# Designing a minibinder against a NifU-type iron-sulphur cluster assembly protein

The target is a SUF system NifU family Fe-S cluster assembly protein from a Verrucomicrobiota bacterium, and the sequence used may be only one domain of it. Proteins of this family act as scaffolds on which iron-sulphur clusters are built.

Target sequence: MMDIDELYQSIILDHSKRPRNFGELPPPATKGEGYNPACGDEVTVFVKEAPDHTVEQIRFTGQACAICMASTSLMTTQVKGKTVADALKLKESFVQFLTTEAEPPKGLGNLLALSGVKKFPQRLKCATLGWHAFSEALKNARD

The site combines several kinds of surface. One helix presents the target's Q9, I12 and L13, with acidic D5 and E6 close by. Next to it lie C65 and A66, and beyond them a stretch running from G116 through V117 and F120 to R123. D41, on a strand, adds a negative charge at one edge. The site is therefore greasy in the middle and polar or charged around the rim.

The binder is a 64-residue helical minibinder.

Starting design: REEIMRELYELTGGKMTFRQLEDFIFIMAMNGKFNEEEVKEFLDIDDDEIVRRFIELARRYIEQ

Structure prediction before any mutation:
């Protein structure tokens, strides 16, 4: 029987080695970029919204640490098919969970694997960079 | 600190960069356990002595 900490480790390693939705999307998808000057992590998130404002397609590229790769990969799996409004609520819940002593909110799913980032604040930006790039992609679609 | 990371690099046969090794060590430390089975799979090594040495060095690395 695998304990929860071993499961979380397994999820992070899997998503860092085999990132989901890795690659680019052509126009009309929009893109947003994230860059962490402290470690040089760089990600680009591509989003195509459906006419009903759901996340129809999402992909990402980048050169980043394992935590950033895993976090961004997990993000793409959690937001695909959600409305933009629900996806942004999930982002806010996740960032708030990592940056405060709040209990884990419902609906994070496998994002809970990143809960240990709370113990290493220097890795917080790694864990959130893809989400900020996602927000930028959505903003750029509206500009 | 560099001395421990160099030993980890040599122990893993130079297959992984310092960045990859540090990332793996942080991932294990984030969740509080160094799992021997995951380390064996990660290193692609079935030698228990090498795996135990890796874990010992990784714990020391984190404590700095």
């Amino acid at each position: 029987m695998m304990d929860i900490d071993e499961l979380y480790q397994s999820i992070i390693l899997d998503h860092s080695k085999r990132p989901r939705n890795f690659g680019e999307l052509p126009p009309p998808a929009t893109k947003g970029e994230g860059y962490n000057p402290a470690c040089g992590d760089e990600v680009t998130v591509f989003v195509k919204e459906a006419p009903d404002h759901t996340v129809e397609q999402i992909r990402f590229t980048g050169q980043a640490c394992a935590i950033c790769m895993a976090s961004t990969s997990l993000m793409t799996t959690q937001v695909k098919g959600k409305t933009v409004a629900d996806a942004l609520k999930l982002k806010e819940s996740f960032v708030q969970f990592l940056t405060t002593e709040a209990e884990p909110p419902k609906g994070l799913g496998n994002l809970l694997a990143l809960s240990g980032v709370k113990k290493f604040p220097q890795r917080l930006k790694c864990a959130t960079l893809g989400w900020h790039a996602f927000s930028e992609a959505l903003k750029n679609a509206r500009d | 600190r560099e001395e421990i990371m160099r030993e980890l690099y040599e122990l893993t046969g130079g297959k992984m960069t310092f960045r990859q090794l540090e990332d793996f060590i942080f991932i294990m430390a984030m969740n509080g356990k160094f799992n021997e089975e995951e380390v064996k799979e990660f290193l692609d090594i079935d030698d228990d002595e090498i795996v135990r040495r890796f874990i010992e060095l990784a714990r020391r690395y984190i404590e700095q």

Its helix 2 did most of the work. The binder's I27 and F24 packed on the target's L13, while M30 and F26 covered F120. R19 paired with the target's D41, and both E22 and D23 paired with R123. In the loop after the helix, K33 formed a salt bridge with the target's D3.

Everything here is computed, not measured: the complexes are predicted structures, and each mutant was judged by how favorable its modelled interface looked. Each was compared with the working design, meaning the best one so far.

## M to H at position 28

The first mutant carried a single replacement, M to H at position 28. This variant showed poorer predicted binding, so the starting design remained the working design. M28 lies on helix 2, where its side chain packed on the target's Q9 and its backbone hydrogen-bonded to the same residue. The model did not place H28 reliably enough for new contacts to be read. Histidine is more polar and less flexible than methionine, which may have made it a poorer cover for this spot.

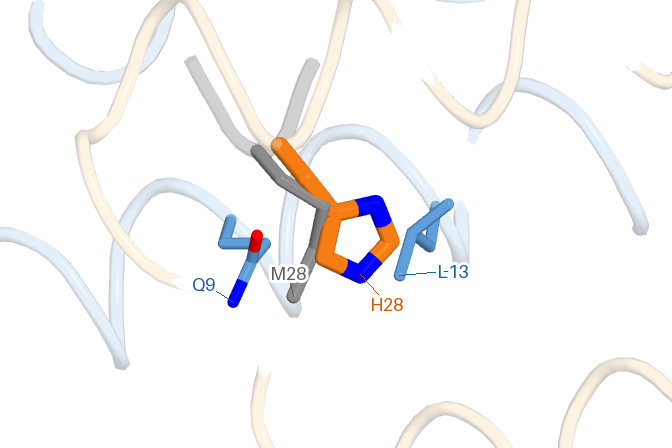
Close-up of M to H at position 28, with the old side chain in gray, the new one in orange and the target's Q9 and L13 in blue. Here and below, any dashes link polar atoms that lie close in one sampled model; the text counts only contacts that most of the models share.

## D to L at position 23 and M to Y at position 30

This mutant combined D to L at position 23 with M to Y at position 30. It was probably a worse binder, by prediction, and was not carried forward. D23 had formed a salt bridge with the target's R123, hydrogen-bonded to the backbone of A66 and packed on C65 and A66. M30 had packed on G116, V117 and F120. Neither new side chain was placed with confidence. Leucine can make neither the salt bridge nor the hydrogen bond, a likely cost, but the pair does not show which replacement did the harm.

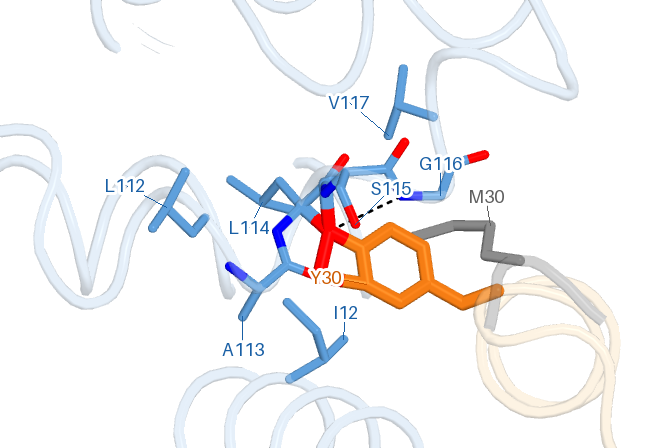
Close-up of M to Y at position 30, with the target's I12, L112, A113, L114, S115, G116 and V117.

## R to P at position 19 and D to H at position 23

Here R became P at position 19 and D became H at position 23. With both replacements, the binder was predicted to hold the target less firmly, and the working design stayed as it was. R19, on helix 2, had paired with the target's D41 and packed on C65, while D23 had its links to R123 and A66. The new side chains could not be located with certainty. Proline has no charge to offer D41, and histidine lacks the negative charge that suited R123, so lost charge pairing is a reasonable suspect. The two effects cannot be separated.

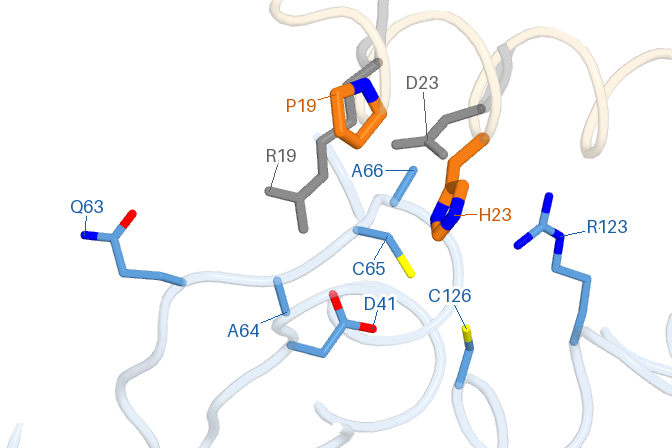
Close-up of D to H at position 23 and R to P at position 19, with the target's D41, Q63, A64, C65, A66, R123 and C126.

## F to Y at position 26

The next mutant had one replacement, F to Y at position 26. This variant showed better predicted binding and became the working design. On helix 2, F26 had packed on the target's F120 and R123. Y26 kept that packing and added a hydrogen bond to Q122. Elsewhere, the binder's M30 now also packed on L114, while E22 lost its salt bridge with R123. The likeliest reason for the gain is that tyrosine keeps the aromatic ring and adds a hydroxyl that can satisfy a polar neighbor.

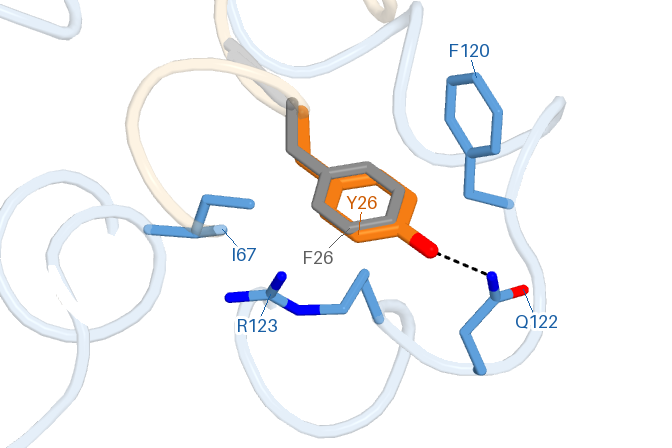
Close-up of F to Y at position 26, with the target's I67, F120, Q122 and R123.

## R to T at position 19 and N to V at position 31

This mutant paired R to T at position 19 with N to V at position 31. It was probably a worse binder, according to the model, and was set aside. R19 had held its salt bridge with the target's D41, and N31, near the end of helix 2, had packed on D5 and Q9. The predicted positions of T19 and V31 were too uncertain to interpret. Threonine is uncharged and cannot replace the salt bridge, which may account for part of the loss. What valine contributed remains unknown.

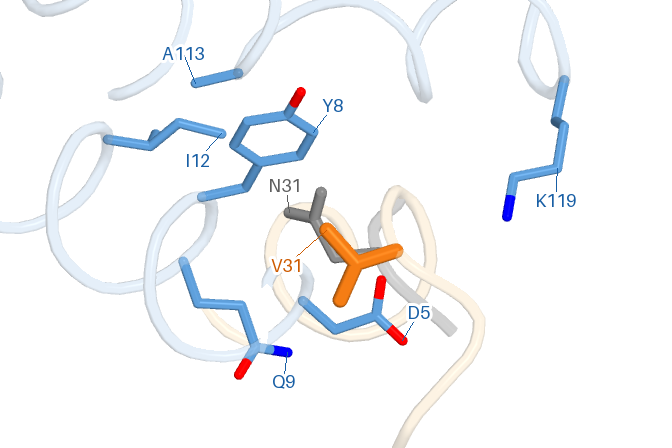
Close-up of N to V at position 31, with the target's D5, Y8, Q9, I12, A113 and K119.

## A to M at position 29 and N to Y at position 31

Two larger side chains came in together: A to M at position 29 and N to Y at position 31. With them, the binder was expected to hold the target less firmly, and the working design was kept. Y31 actually reached further than N31, packing on the target's D5, Y8, Q9, I12 and G116 and hydrogen-bonding to the backbone of A113 and G116. M29 still packed on F120, as A29 had. But Y26 lost both its packing on F120 and its hydrogen bond to Q122, and D23 no longer packed on A66. The added bulk may have pushed established contacts aside, though the pair does not reveal which residue was responsible.

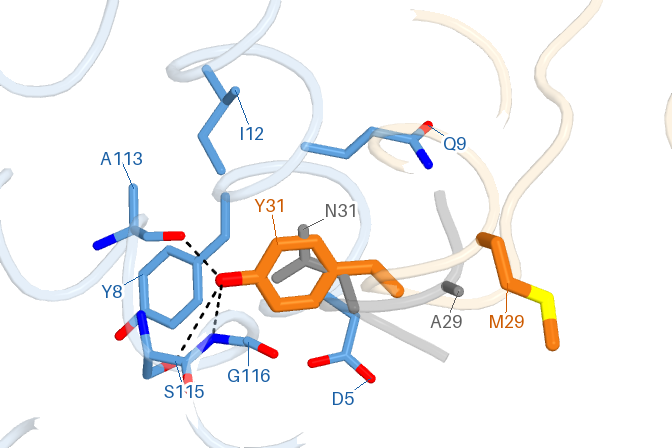
Close-up of N to Y at position 31 and A to M at position 29, with the target's D5, Y8, Q9, I12, A113, S115 and G116.

## I to V at position 27 and A to H at position 29

This mutant changed I to V at position 27 and A to H at position 29. The variant showed much poorer predicted binding and was dropped. I27 sat in the greasy center of the interface, against the target's I12, L13 and I67, and A29 packed on F120. Neither V27 nor H29 was modelled with confidence. Valine is smaller than isoleucine and may fill the nonpolar pocket less well, but histidine at 29 could equally be to blame.

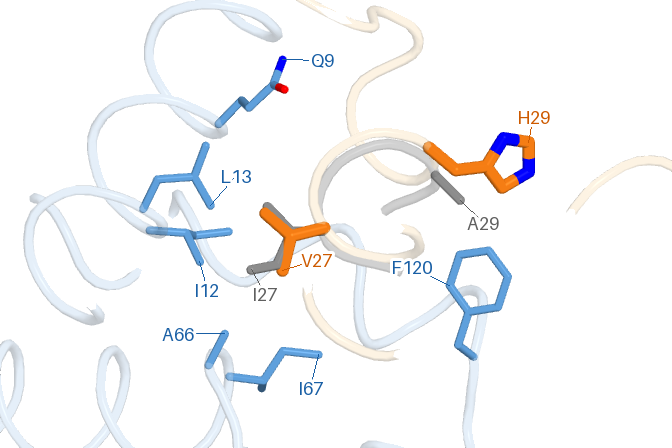
Close-up of I to V at position 27 and A to H at position 29, with the target's Q9, I12, L13, A66, I67 and F120.

## D to E at position 23 and E to A at position 38

Here D became E at position 23 and E became A at position 38. The mutant was probably a worse binder, again by prediction, and the working design did not change. D23 had kept its salt bridge with the target's R123 and its hydrogen bond to the backbone of A66. E38, on helix 3, had made only slight contact with E6, Q9, S10 and L13. Neither replacement could be placed reliably. Glutamate keeps the charge but is longer, so it may not fit where aspartate did. The change at 38 prevents a firm conclusion.

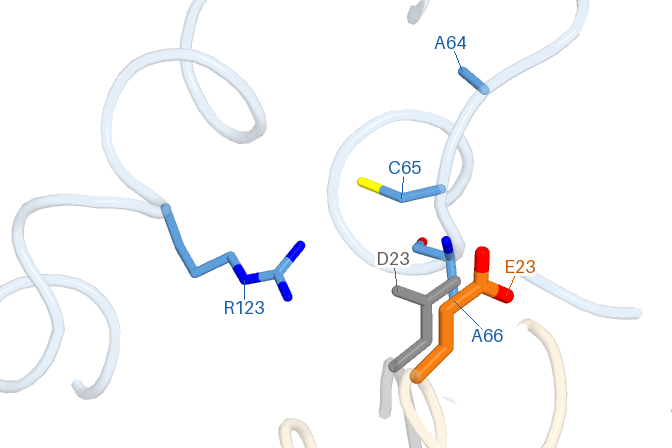
Close-up of D to E at position 23, with the target's A64, C65, A66 and R123.

## D to E at position 23 and I to G at position 27

D to E at position 23 appeared again, this time with I to G at position 27. With this pair, the binder was predicted to hold the target far less firmly, and it was not carried forward. The working design had I27 packed on the target's I12, L13 and I67, and D23 bound to R123 and A66. No dependable placement emerged for either new residue. Glycine has no side chain to fill the greasy center, which probably mattered, although the share due to E23 is unknown.

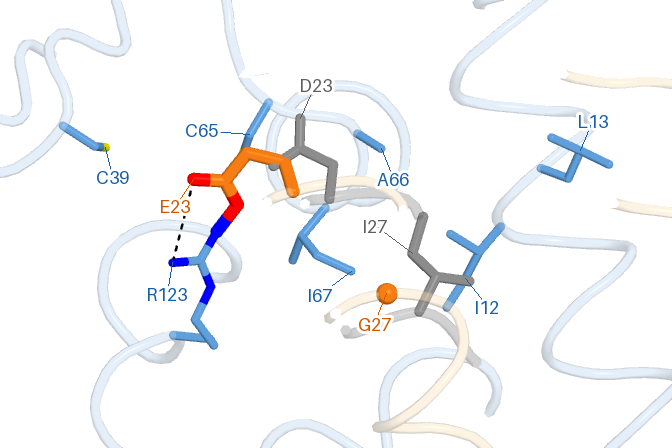
Close-up of D to E at position 23 and I to G at position 27, with the target's I12, L13, C39, C65, A66, I67 and R123.

## F to R at position 24 and K to V at position 33

This mutant joined F to R at position 24 with K to V at position 33. The variant showed much better predicted binding and became the working design. R24 still packed on the target's L13, as F24 had, but its positive charge now lay close to that of K17. In the loop, K33 had formed salt bridges with D3 and E6. V33 gave those up and packed on D5, E6 and Q9, while its backbone kept the hydrogen bond to Q9. The binder's N31 and E38 gained hydrogen bonds to Q9, whereas D23 lost its contacts with A66. Compact nonpolar packing at 33 may have helped, but the contacts do not fully explain so large a gain or divide it between the two replacements.

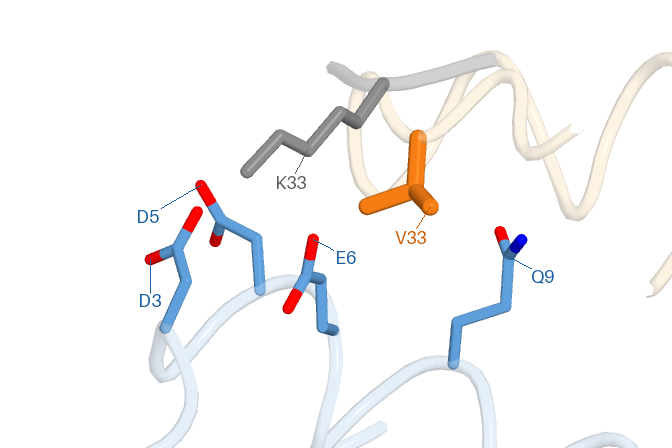
Close-up of K to V at position 33, with the target's D3, D5, E6 and Q9.

## Y to W at position 26 and A to E at position 29

Next came Y to W at position 26 with A to E at position 29. This was probably a worse binder, as modelled, and the working design stood. W26 kept its packing on the target's F120 and R123 and reached I67, but the hydrogen bond that Y26 had made to Q122 was gone. E29 still packed on F120. R19 also lost its packing on C65, and M30 its packing on L114. The missing hydrogen bond is a plausible cost, though the charge brought in at 29 may have contributed.

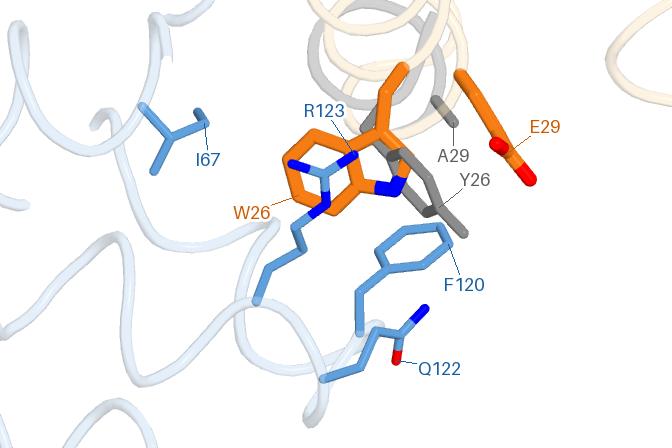
Close-up of Y to W at position 26 and A to E at position 29, with the target's I67, F120, Q122 and R123.

## V to I at position 33

A single replacement followed, V to I at position 33. With it, the binder was predicted to hold the target far less firmly, so V33 was retained. I33 packed on the same target residues as V33, namely D5, E6 and Q9, but the backbone hydrogen bond to Q9 disappeared. N31 also lost its hydrogen bond to Q9, and I27 its packing on I67. Isoleucine is only slightly larger than valine, yet that extra bulk may have been enough to shift the loop.

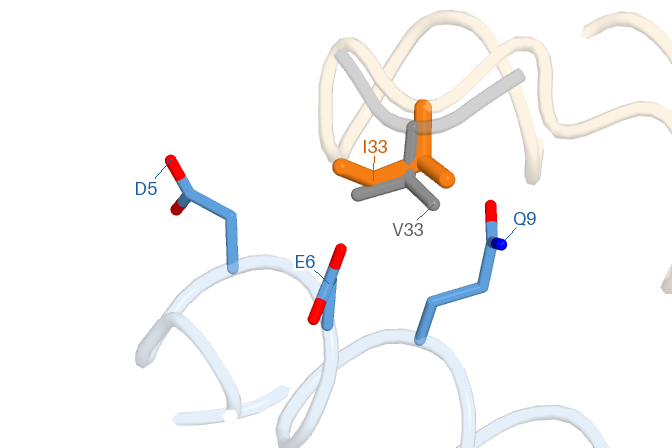
Close-up of V to I at position 33, with the target's D5, E6 and Q9.

## N to T at position 31 and F to Y at position 34

This mutant carried N to T at position 31 and F to Y at position 34. The variant showed better predicted binding and became the working design. T31 matched N31 closely, packing on the target's Y8 and Q9 and hydrogen-bonding to Q9. Position 34, in the loop, had no steady contact with the target before or after. Elsewhere, D23 regained its hydrogen bond to the backbone of A66, and the backbone of A29 gained one to K119. I27 and E38 each lost a contact with Q9. The contacts at the two changed positions do not explain the gain, and neither replacement can claim it alone.

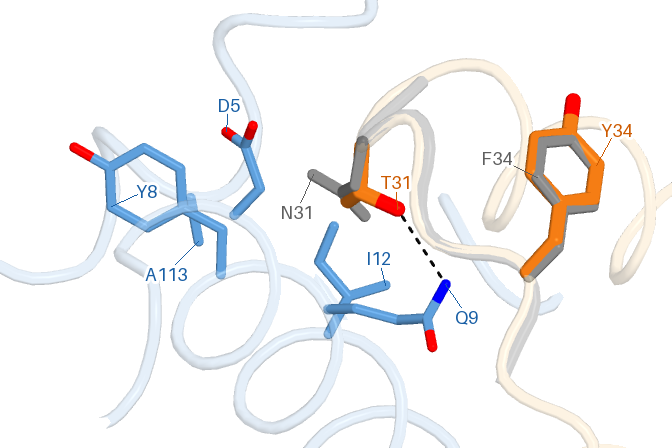
Close-up of N to T at position 31 and F to Y at position 34, with the target's D5, Y8, Q9, I12 and A113.

## D to G at position 44 and D to F at position 48

Two replacements away from the interface were made together: D to G at position 44, in a loop, and D to F at position 48, on helix 4. Taken together, they were probably a neutral change, by prediction, and the working design was left as it was. Neither position touched the target steadily before or after, which fits the lack of effect.

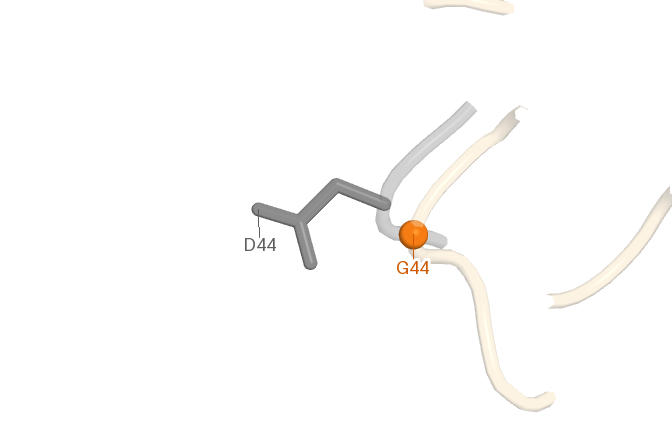
Close-up of D to G at position 44, where no target residue is close enough to be drawn.

## F to Y at position 42

The next replacement was F to Y at position 42, on helix 3. With it, the binder was modelled as holding the target less firmly, and F42 was kept. F42 had made no steady contact with the target, while Y42 packed on the target's K17. At the same time, I27 lost its packing on I67. That loss in the greasy center may outweigh a new contact at the edge, but how a change at 42 would cause it is unclear.

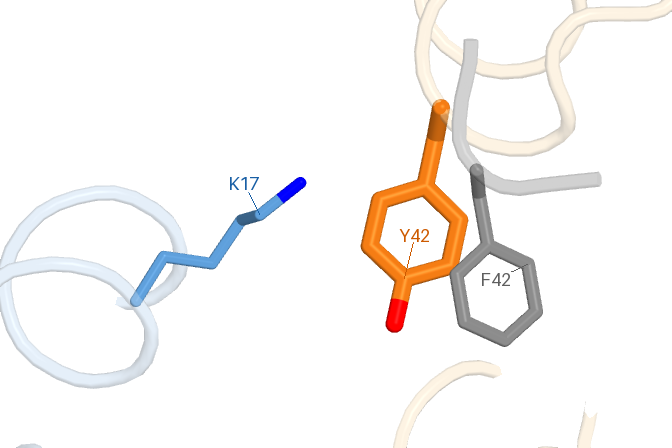
Close-up of F to Y at position 42, with the target's K17.

## T to S at position 17 and M to A at position 28

This mutant combined T to S at position 17 with M to A at position 28. The variant showed poorer predicted binding and was not carried forward. Position 17, in a loop, had no steady contact with the target in either form, and both M28 and A28 only grazed Q9. The contacts therefore do little to explain the result, and the two replacements cannot be told apart.

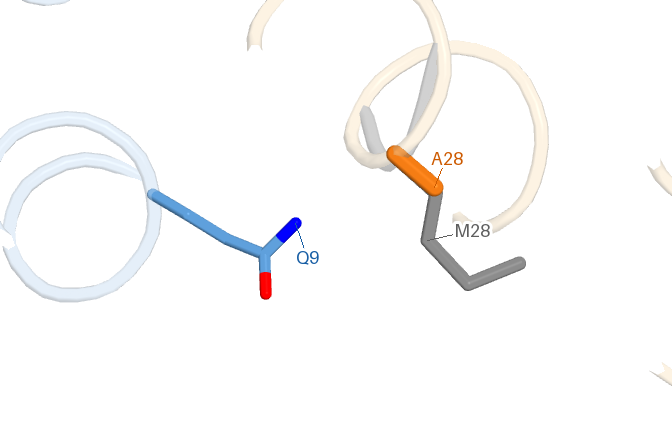
Close-up of M to A at position 28, with the target's Q9.

## The best design

The best design overall was the mutant that brought in T31 and Y34, on top of R24, Y26 and V33. Its predicted binding was much better than the starting design's, and its interface was modelled with confidence.

Final design: REEIMRELYELTGGKMTFRQLEDRIYIMAMTGVYNEEEVKEFLDIDDDEIVRRFIELARRYIEQ

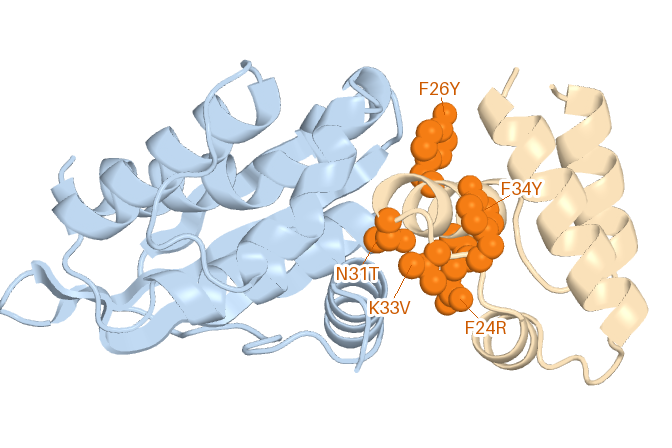
The whole final complex, with the target in pale blue, the binder in pale orange and the side chains that differ from the start as orange spheres.

## What this target wants from a binder

The predictions favor a helix with a greasy center and carefully placed polar groups around it. At position 27, isoleucine packs on the target's I12, L13 and I67. Both mutants that trimmed it fared much worse, though each carried a second replacement. M30 covers the neighboring surface from I67 to F120, and its one replacement, by tyrosine, was also tested only in a pair.

Position 26 gives the clearest lesson. It wants an aromatic ring with a hydroxyl, to pack on F120 and hydrogen-bond to Q122. Tyrosine beat phenylalanine on its own, while tryptophan lost the hydrogen bond in a poorer pair.

At the rim, the predictions favor charges that match the target's: an arginine at 19 for D41, and an aspartate at 23 for R123 and the backbone of A66. Every mutant that changed either residue did worse, but always with another replacement alongside. Near Q9, a small polar residue at 31 looks suitable, and valine at 33 is clearly preferred to isoleucine. Methionine at 28 is also worth keeping, though its contacts do not show why.

The main things to avoid are extra bulk where the fit is already close, as at 33 and perhaps at 29 and 31, and the loss of charge at 19 or 23. New contacts are not a gain in themselves, since tyrosine at 31 and at 42 both added some in mutants predicted to bind less well.